The binder covered a surface of a bacterial MORN repeat protein made of short strands and their adjoining loops, where aromatic and aliphatic side chains lay among charged ones.

Target sequence: MSKYKYKEILFLRIENGEPKWIENGDADNDGKYIGKIENGKPNGTGSITFPDGREYLGEFKDGKEWNGTQYDKDANENSKYVNGKIEKNDGPLTLINAQSKGHFS

The starting design was a 78-residue helical minibinder: MSEEIREKVERVLRSIETMKELAKAFLEVYELVLSGKPDKINKRMLARVEVAREQFEDLLEEVAEVVEEILEEAKEEQ

Computed backbone of the complex, before any changes:
């Protein structure tokens, strides 16, 4: 397919409290995603690293954490996602998950 | 024509750069094993390796497909 696009890197920027996937971001201010991309969003296996050192590793579906684990800057497990649902949440939510307001109390 | 081929070559080069970044996950684990410190390997490092492995498989397949497209276009121009 001659029109097929390279998309292995995206950035997650929060603008006015709203997360947005962009191609021209920077890792100092945005989440940096490396992985498979479909329709301008993470979809498939990948990783996203945030400026504060948190990192999610695993599967994404339609721009959201799906099957994977979030780690803090010291490599401790913060959250675990199974089929899009949080089964463990011991730390701050990722920027992706913040838009869903899935805070635990 | 040459612009279309240029775009495909640039895509291959970007995929290669991504693969170089992903390889750091393998090297981090490899260096610990070689230095006799496998007990320092943690779950995040192993998760990074697993993600990188799958991404390598996907990227290599995509590169192969794009290279085949380039070769087919060059053949059609002959």
């Amino acid at each position: 397919m001659s029109k097929y696009k390279y998309k292995e890197i995206l950035f997650l920027r929060i603008e006015n409290g709203e997360p947005k996937w962009i191609e021209n971001g920077d890792a100092d201010n945005d989440g940096k995603y490396i992985g498979k991309i479909e329709n301008g969003k993470p979809n498939g296996t990948g990783s996203i690293t945030f400026p504060d050192g948190r990192e999610y590793l695993g599967e994404f579906k339609d721009g959201k954490e799906w099957n994977g684990t979030q780690y803090d800057k010291d490599a401790n497990e913060n959250s675990k996602y199974v089929n899009g649902k949080i089964e463990k949440n011991d730390g701050p939510l990722t920027l992706i998950n913040a838009q869903s307001k899935g805070h635990f109390s | 024509m040459s612009e279309e081929i240029r775009e495909k070559v640039e895509r291959v080069l970007r995929s290669i750069e991504t693969m170089k970044e992903l390889a750091k996950a393998f090297l981090e684990v490899y260096e610990l094993v070689l230095s006799g410190k496998p007990d320092k390997i943690n779950k995040r490092m192993l998760a990074r390796v697993e993600v990188a492995r799958e991404q390598f498989e996907d990227l290599l397949e995509e590169v192969a497909e794009v290279v085949e497209e380039i070769l087919e276009e060059a053949k059609e121009e002959q």

Every structure here was modeled, so each effect on binding is a prediction rather than a measurement. Substitutions and the residues they replace belong to the binder; their contact partners belong to the target.

The first mutant, K43G, removed a helix 2 lysine that only grazed the target's Tyr71. It was predicted to be tolerated, and the starting design remained the current lead. Glycine kept the same marginal contact, suggesting that the lysine contributed little.

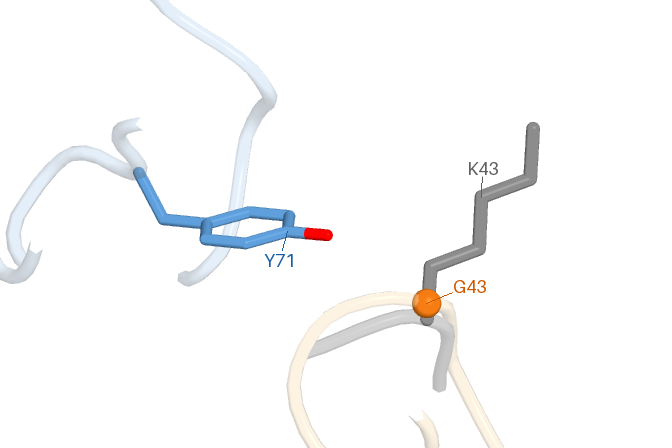
K43G beside target Tyr71, with the old side chain gray, the new one orange and target residues blue. Throughout, dashed lines are the polar contacts of just the one model drawn; a bond that most other predictions lack is treated as absent in the text.

R11E, N42F and Q55L came next. On helix 1, Arg11 had packed on Tyr4 and Tyr6 and formed a salt bridge with Glu8. Loop residue Asn42 had brushed Ala75, and Gln55, on helix 2, had hydrogen-bonded to the Ile34 backbone. Predicted affinity was lower. Leu55 settled on Gly35 and Lys36, but neither Glu11 nor Phe42 held a steady contact. Losing the tyrosine packing and bringing an acid near the target's Glu8 may have been costly.

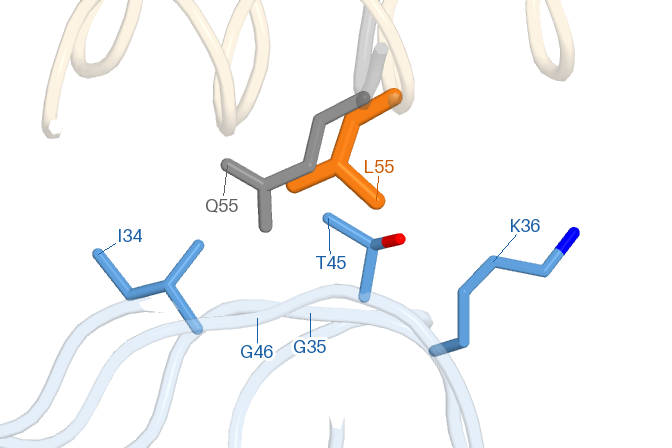
Q55L with target Ile34, Gly35 and Lys36.

Another mutant combined K8R, S15G and V66L. The binder's Lys8 had no steady partner, Ser15 skimmed Glu8, and Val66 rested on Tyr4. The combination was predicted to be damaging. Arg8 and Gly15 were unengaged, while Leu66 still met Tyr4. These contacts explain little, although glycine may have weakened helix 1.

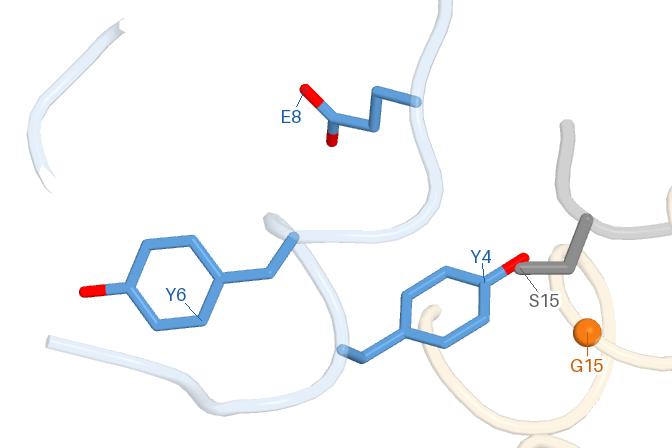
S15G near target Tyr4, Tyr6 and Glu8.

S15T alone altered that serine at the fringe of the target's Glu8. Predicted affinity was essentially unchanged, and the current lead stood. Thr15 found no lasting partner, so the position appeared peripheral.

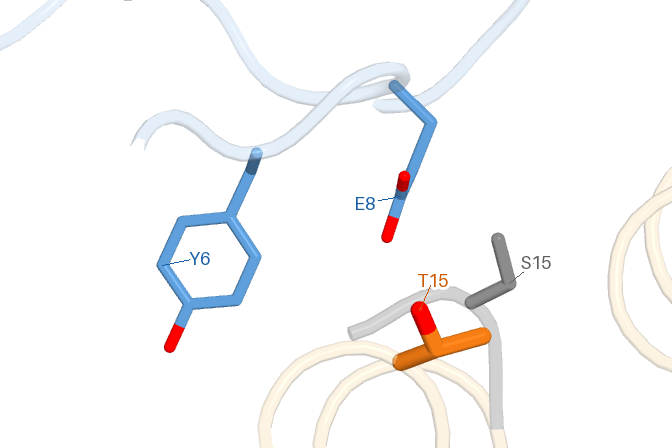
S15T near target Tyr6 and Glu8.

R11F, R44K and E54I replaced the arginine spanning Tyr4, Tyr6 and Glu8, a helix 2 arginine that lay on Tyr71 and Ala75 and bonded to the Asp72 backbone, and a glutamate hydrogen-bonded to Thr45. This mutant was predicted to stabilize the complex and became the current lead. Phe11 packed on Tyr6 and Lys7, Lys44 traded the backbone bond for a salt bridge with Glu55, and Ile54 rested on Thr45. Added nonpolar packing plausibly helped, though no substitution was isolated.

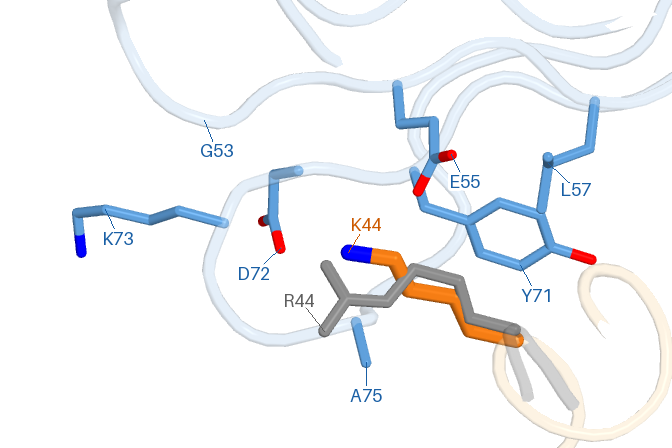
R44K with target Glu55, Tyr71, Asp72 and Ala75.

F11R, A47D and Q55A were then tried together. Phe11 had lain against Tyr6 and Lys7, and Ala47 against Tyr71. Gln55 had packed on Gly46 and bonded to Ser47 and the Ile34 backbone. The changes were predicted to diminish binding. Arg11 retained only Tyr6, Asp47 met Leu57 and hydrogen-bonded to Tyr71, and Ala55 lost steady contact. Alanine was probably too short, and aspartate may have been costly to bury.

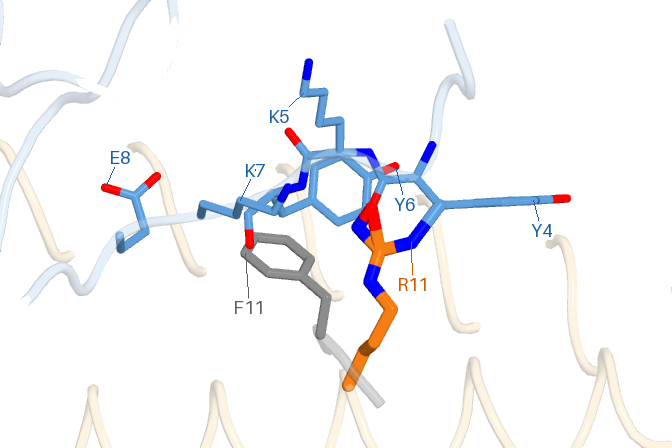
F11R with target Tyr6, Lys7 and Glu8.

F11W, K43Y and K44Y put large aromatics in place of the phenylalanine on Tyr6 and Lys7, a lysine now paired with Glu77, and the lysine contacting Glu55, Tyr71 and Ala75. They were predicted to destabilize the complex. Tyr44 hydrogen-bonded to Glu55 and packed on Leu57, Tyr71 and Ala75, but Trp11 and Tyr43 made only glancing contacts. The binder shifted, perhaps to accommodate the bulk, and its Arg14 and Thr18 lost hydrogen bonds.

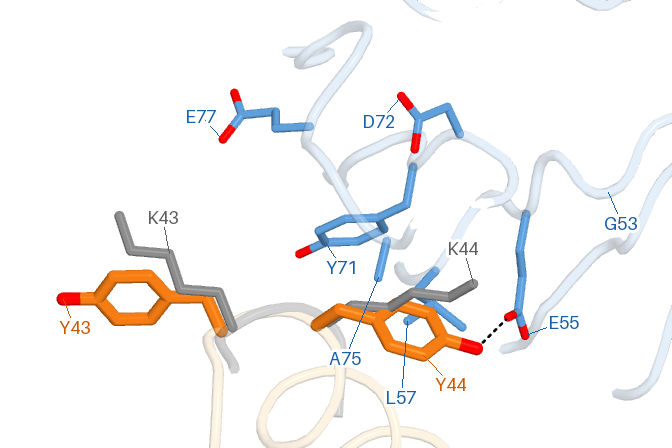
K44Y and K43Y with target Glu55, Leu57, Tyr71, Ala75 and Glu77.

F11Q, T18A and K44R changed the same Phe11 and Lys44, along with a helix 1 threonine that bonded to Glu8 and touched Ile34. Predicted affinity was much lower. Gln11 moved to Tyr4, Ala18 disengaged, and Arg44 kept Tyr71 and Ala75 without the salt bridge. The binder's Lys8 and Arg14 also lost contacts with Tyr6, suggesting that helix 1 had loosened.

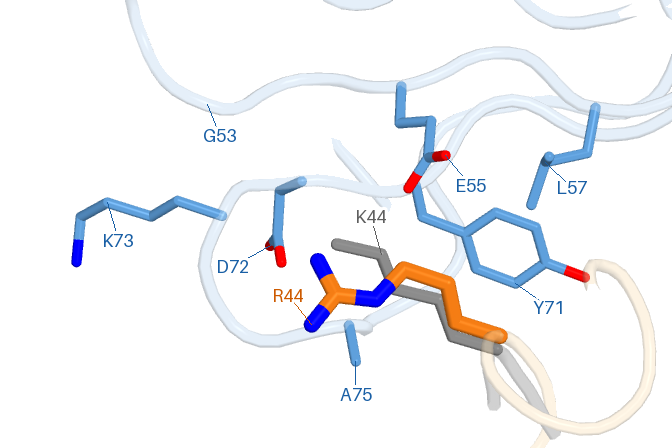
K44R with target Glu55, Tyr71 and Ala75.

Q55E, D58E and E65D all lay on helix 2, where Gln55 contacted Ile34, Gly46 and Ser47, Asp58 leaned on Lys36, and Glu65 had no regular partner. This mutant was predicted to be severely damaging. The binder's new Glu55 packed on Gly35 close to the target's Glu8, Glu58 scarcely reached Lys36, and Asp65 stayed free. Charge repulsion and lost hydrogen bonds were likely contributors.

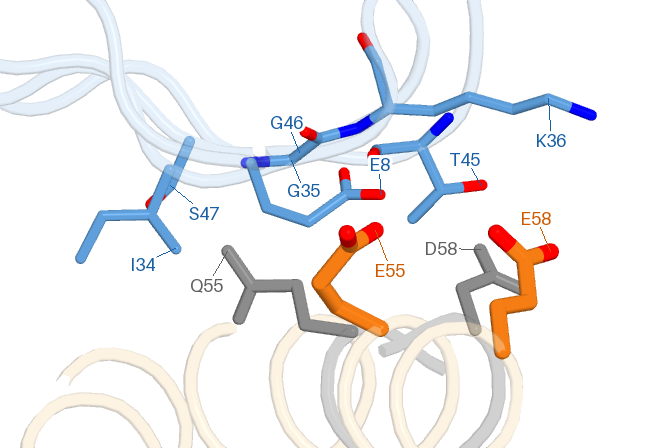
Q55E and D58E with target Glu8, Ile34, Gly35 and Lys36.

E7T, R14K and R48L replaced an unengaged helix 1 glutamate and two arginines. Arg14 had bonded to the Tyr6 backbone and paired with Glu8, while Arg48, on helix 2, had paired with Glu55 and covered Leu57. The set was predicted to diminish binding sharply. Thr7 reached Tyr6 and Leu48 kept Leu57, but Lys14 was left only with a like charge nearby, the target's Lys7. Losing both salt bridges probably outweighed the new packing.

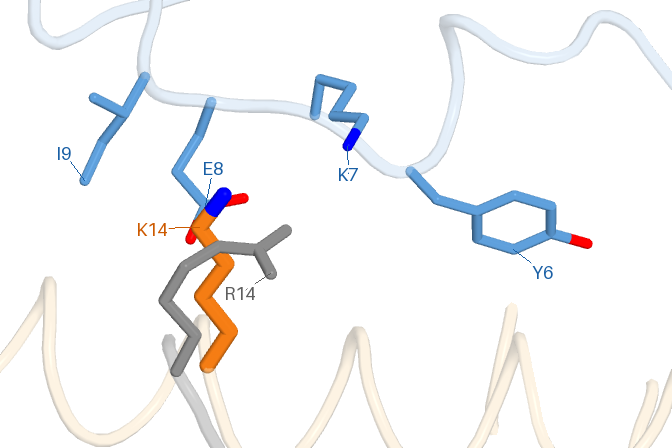
R14K with target Tyr6, Lys7, Glu8 and Ile9.

R48N, V51Q and E62N altered that same Arg48, a valine seated on Thr45, Gly46 and Leu57, and a glutamate just brushing Lys5 and Tyr6. They were predicted to destabilize the complex greatly. Asn48 hardly reached its former partners, and Asn62 only grazed Met1. Gln51 kept the valine's contacts and bonded to the Gly46 and Gly58 backbones, apparently too little to offset burying an amide and losing a salt bridge.

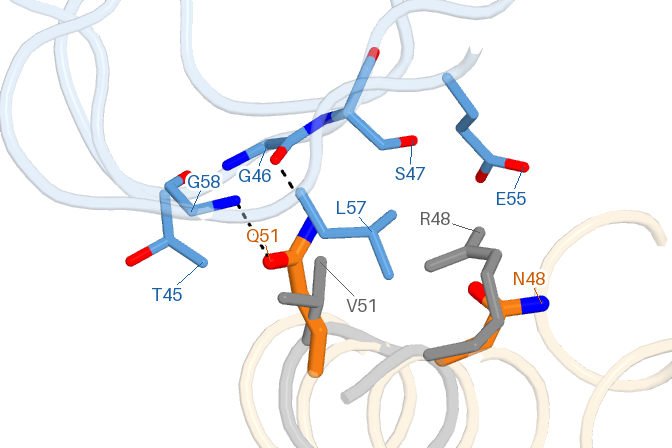
V51Q and R48N with target Thr45, Gly46, Glu55, Leu57 and Gly58.

E62R alone reversed the charge of the helix 2 glutamate beside the target's Lys5 and Tyr6. It was predicted to be advantageous and was carried forward in the current lead. Arg62 packed on Lys5 and hydrogen-bonded to the Lys7 backbone. Arginine can donate to backbone carbonyls as glutamate cannot, which may explain its fit even among lysines.

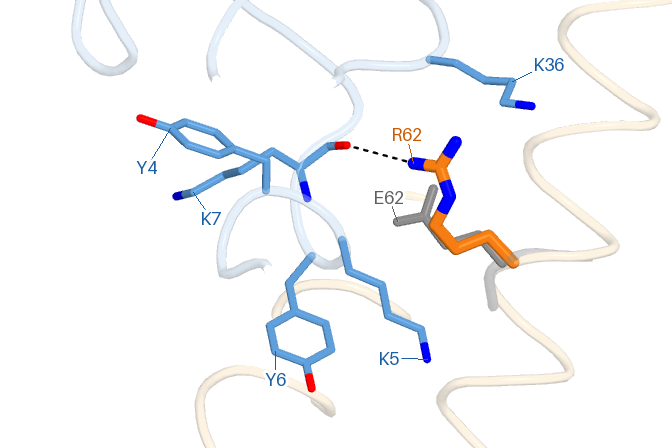
E62R with target Lys5, Tyr6 and Lys7.

K44R, Q55L and V66T followed. Lys44 had contacted Glu55, Tyr71 and Ala75; Gln55 had engaged Ile34, Gly46 and Ser47; and Val66 now rested on Tyr6. Predicted affinity was higher, and all three entered the current lead. Arg44 exchanged the salt bridge for the Asp72 backbone bond, Leu55 packed on Ile34 and Gly35, and Thr66 kept Tyr6. Nonpolar packing could evidently replace the glutamine's hydrogen bonds. K44R and Q55L had each appeared in a losing mutant, where their companions may have been responsible.

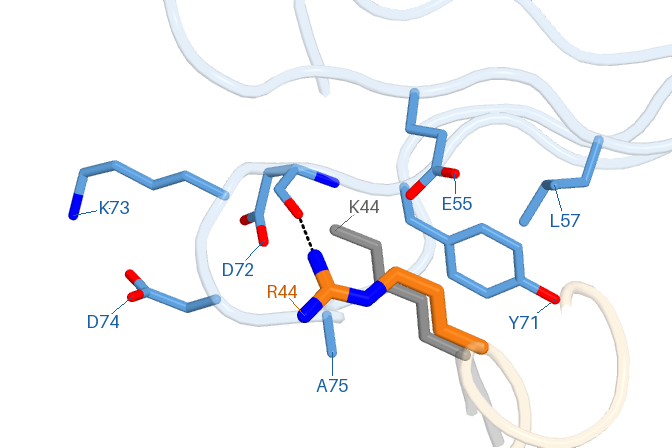
K44R with target Tyr71, Asp72 and Ala75.

T18K, D58W and R62Y replaced the threonine bonded to Glu8, the aspartate on Lys36, and the arginine now bonded to the backbones of both Lys5 and Lys7. The mutant was predicted to be highly damaging. Lys18 packed on Ile34, Trp58 on Tyr6 and Lys36, and Tyr62 on Lys3. The hydrogen bonds were gone, and tryptophan may have crowded the binder's Lys8 and Thr66 off Tyr6.

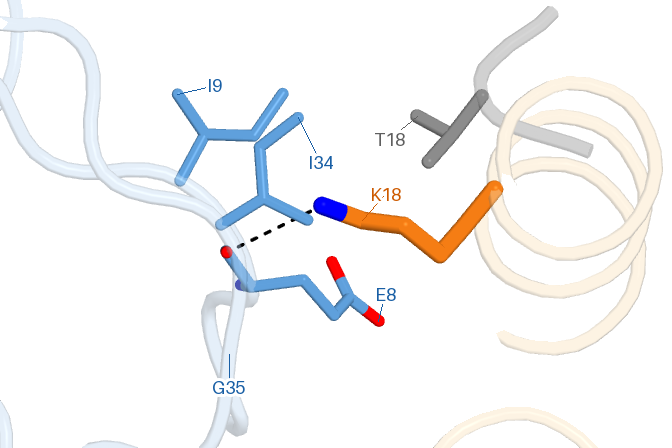
T18K with target Glu8 and Ile34.

R62I by itself removed the arginine holding the Lys5 and Lys7 backbones. It was predicted to diminish binding. Ile62 packed on Lys3 and Tyr6, but its side chain could form no hydrogen bonds, supporting the inference that those bonds mattered.

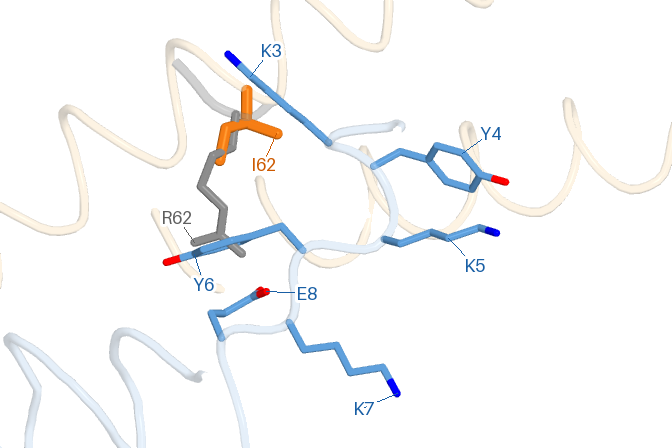
R62I with target Lys3, Lys5, Tyr6 and Lys7.

K8N, F11Y and R14M changed helix 1, where Lys8 and Phe11 packed on Tyr6, and Arg14 engaged the Tyr6 backbone, Glu8 and Ile9. Predicted affinity was lower. Asn8 hydrogen-bonded to Tyr4 and Tyr11 to Glu8, while Met14 merely brushed Lys7. The new bonds seemingly could not replace the Tyr6 packing and the arginine's network.

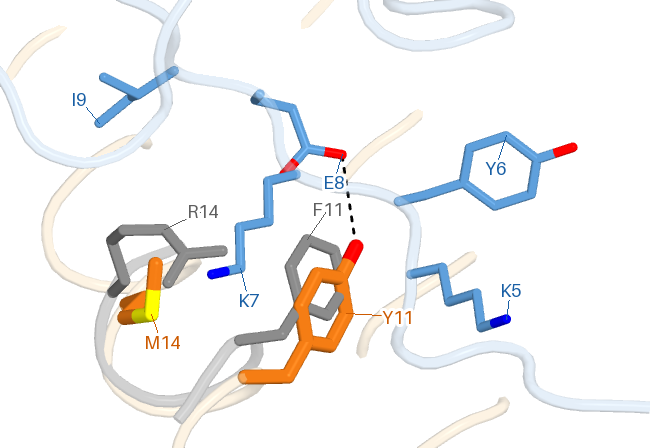
F11Y and R14M with target Tyr6, Lys7, Glu8 and Ile9.

The best design overall carried R11F, E54I, Q55L, E62R and V66T, with position 44 back at arginine. Its modeled interface was confident, and its predicted affinity was far higher than that of the starting design.

Final sequence: MSEEIREKVEFVLRSIETMKELAKAFLEVYELVLSGKPDKINKRMLARVEVARILFEDLLERVAETVEEILEEAKEEQ

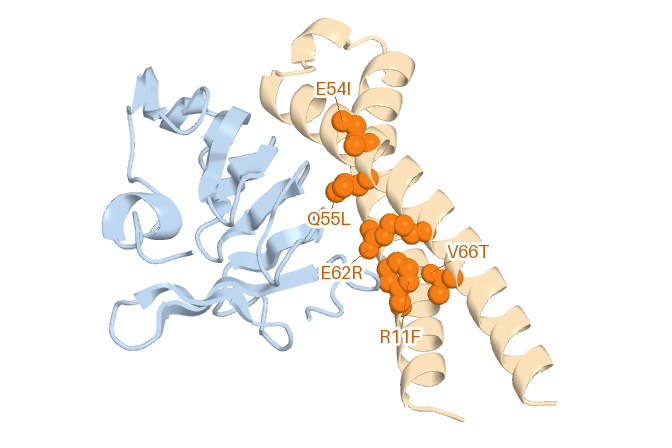
The final complex, with the target pale blue, the binder pale orange and side chains differing from the start as orange spheres.

The predictions favored a binder that gripped the target's N-terminal segment with Phe11 on Tyr6, Arg14 and Thr18 on Glu8, and Arg62 on the Lys5 and Lys7 backbones. Along helix 2, they favored nonpolar Ala47, Val51, Ile54 and Leu55 over the target's Tyr71, Leu57, Thr45 and Ile34, with a basic residue at position 44 against Tyr71 and Arg48 paired with the target's Glu55. Only the preference for Arg62 was established by single substitutions; the rest was inferred from combinations.

They disfavored acids at binder positions 11 and 55 near the target's Glu8, polar replacements at 47 and 51, bulky aromatics at 44 and 58, and giving up the arginines at 14, 48 or 62.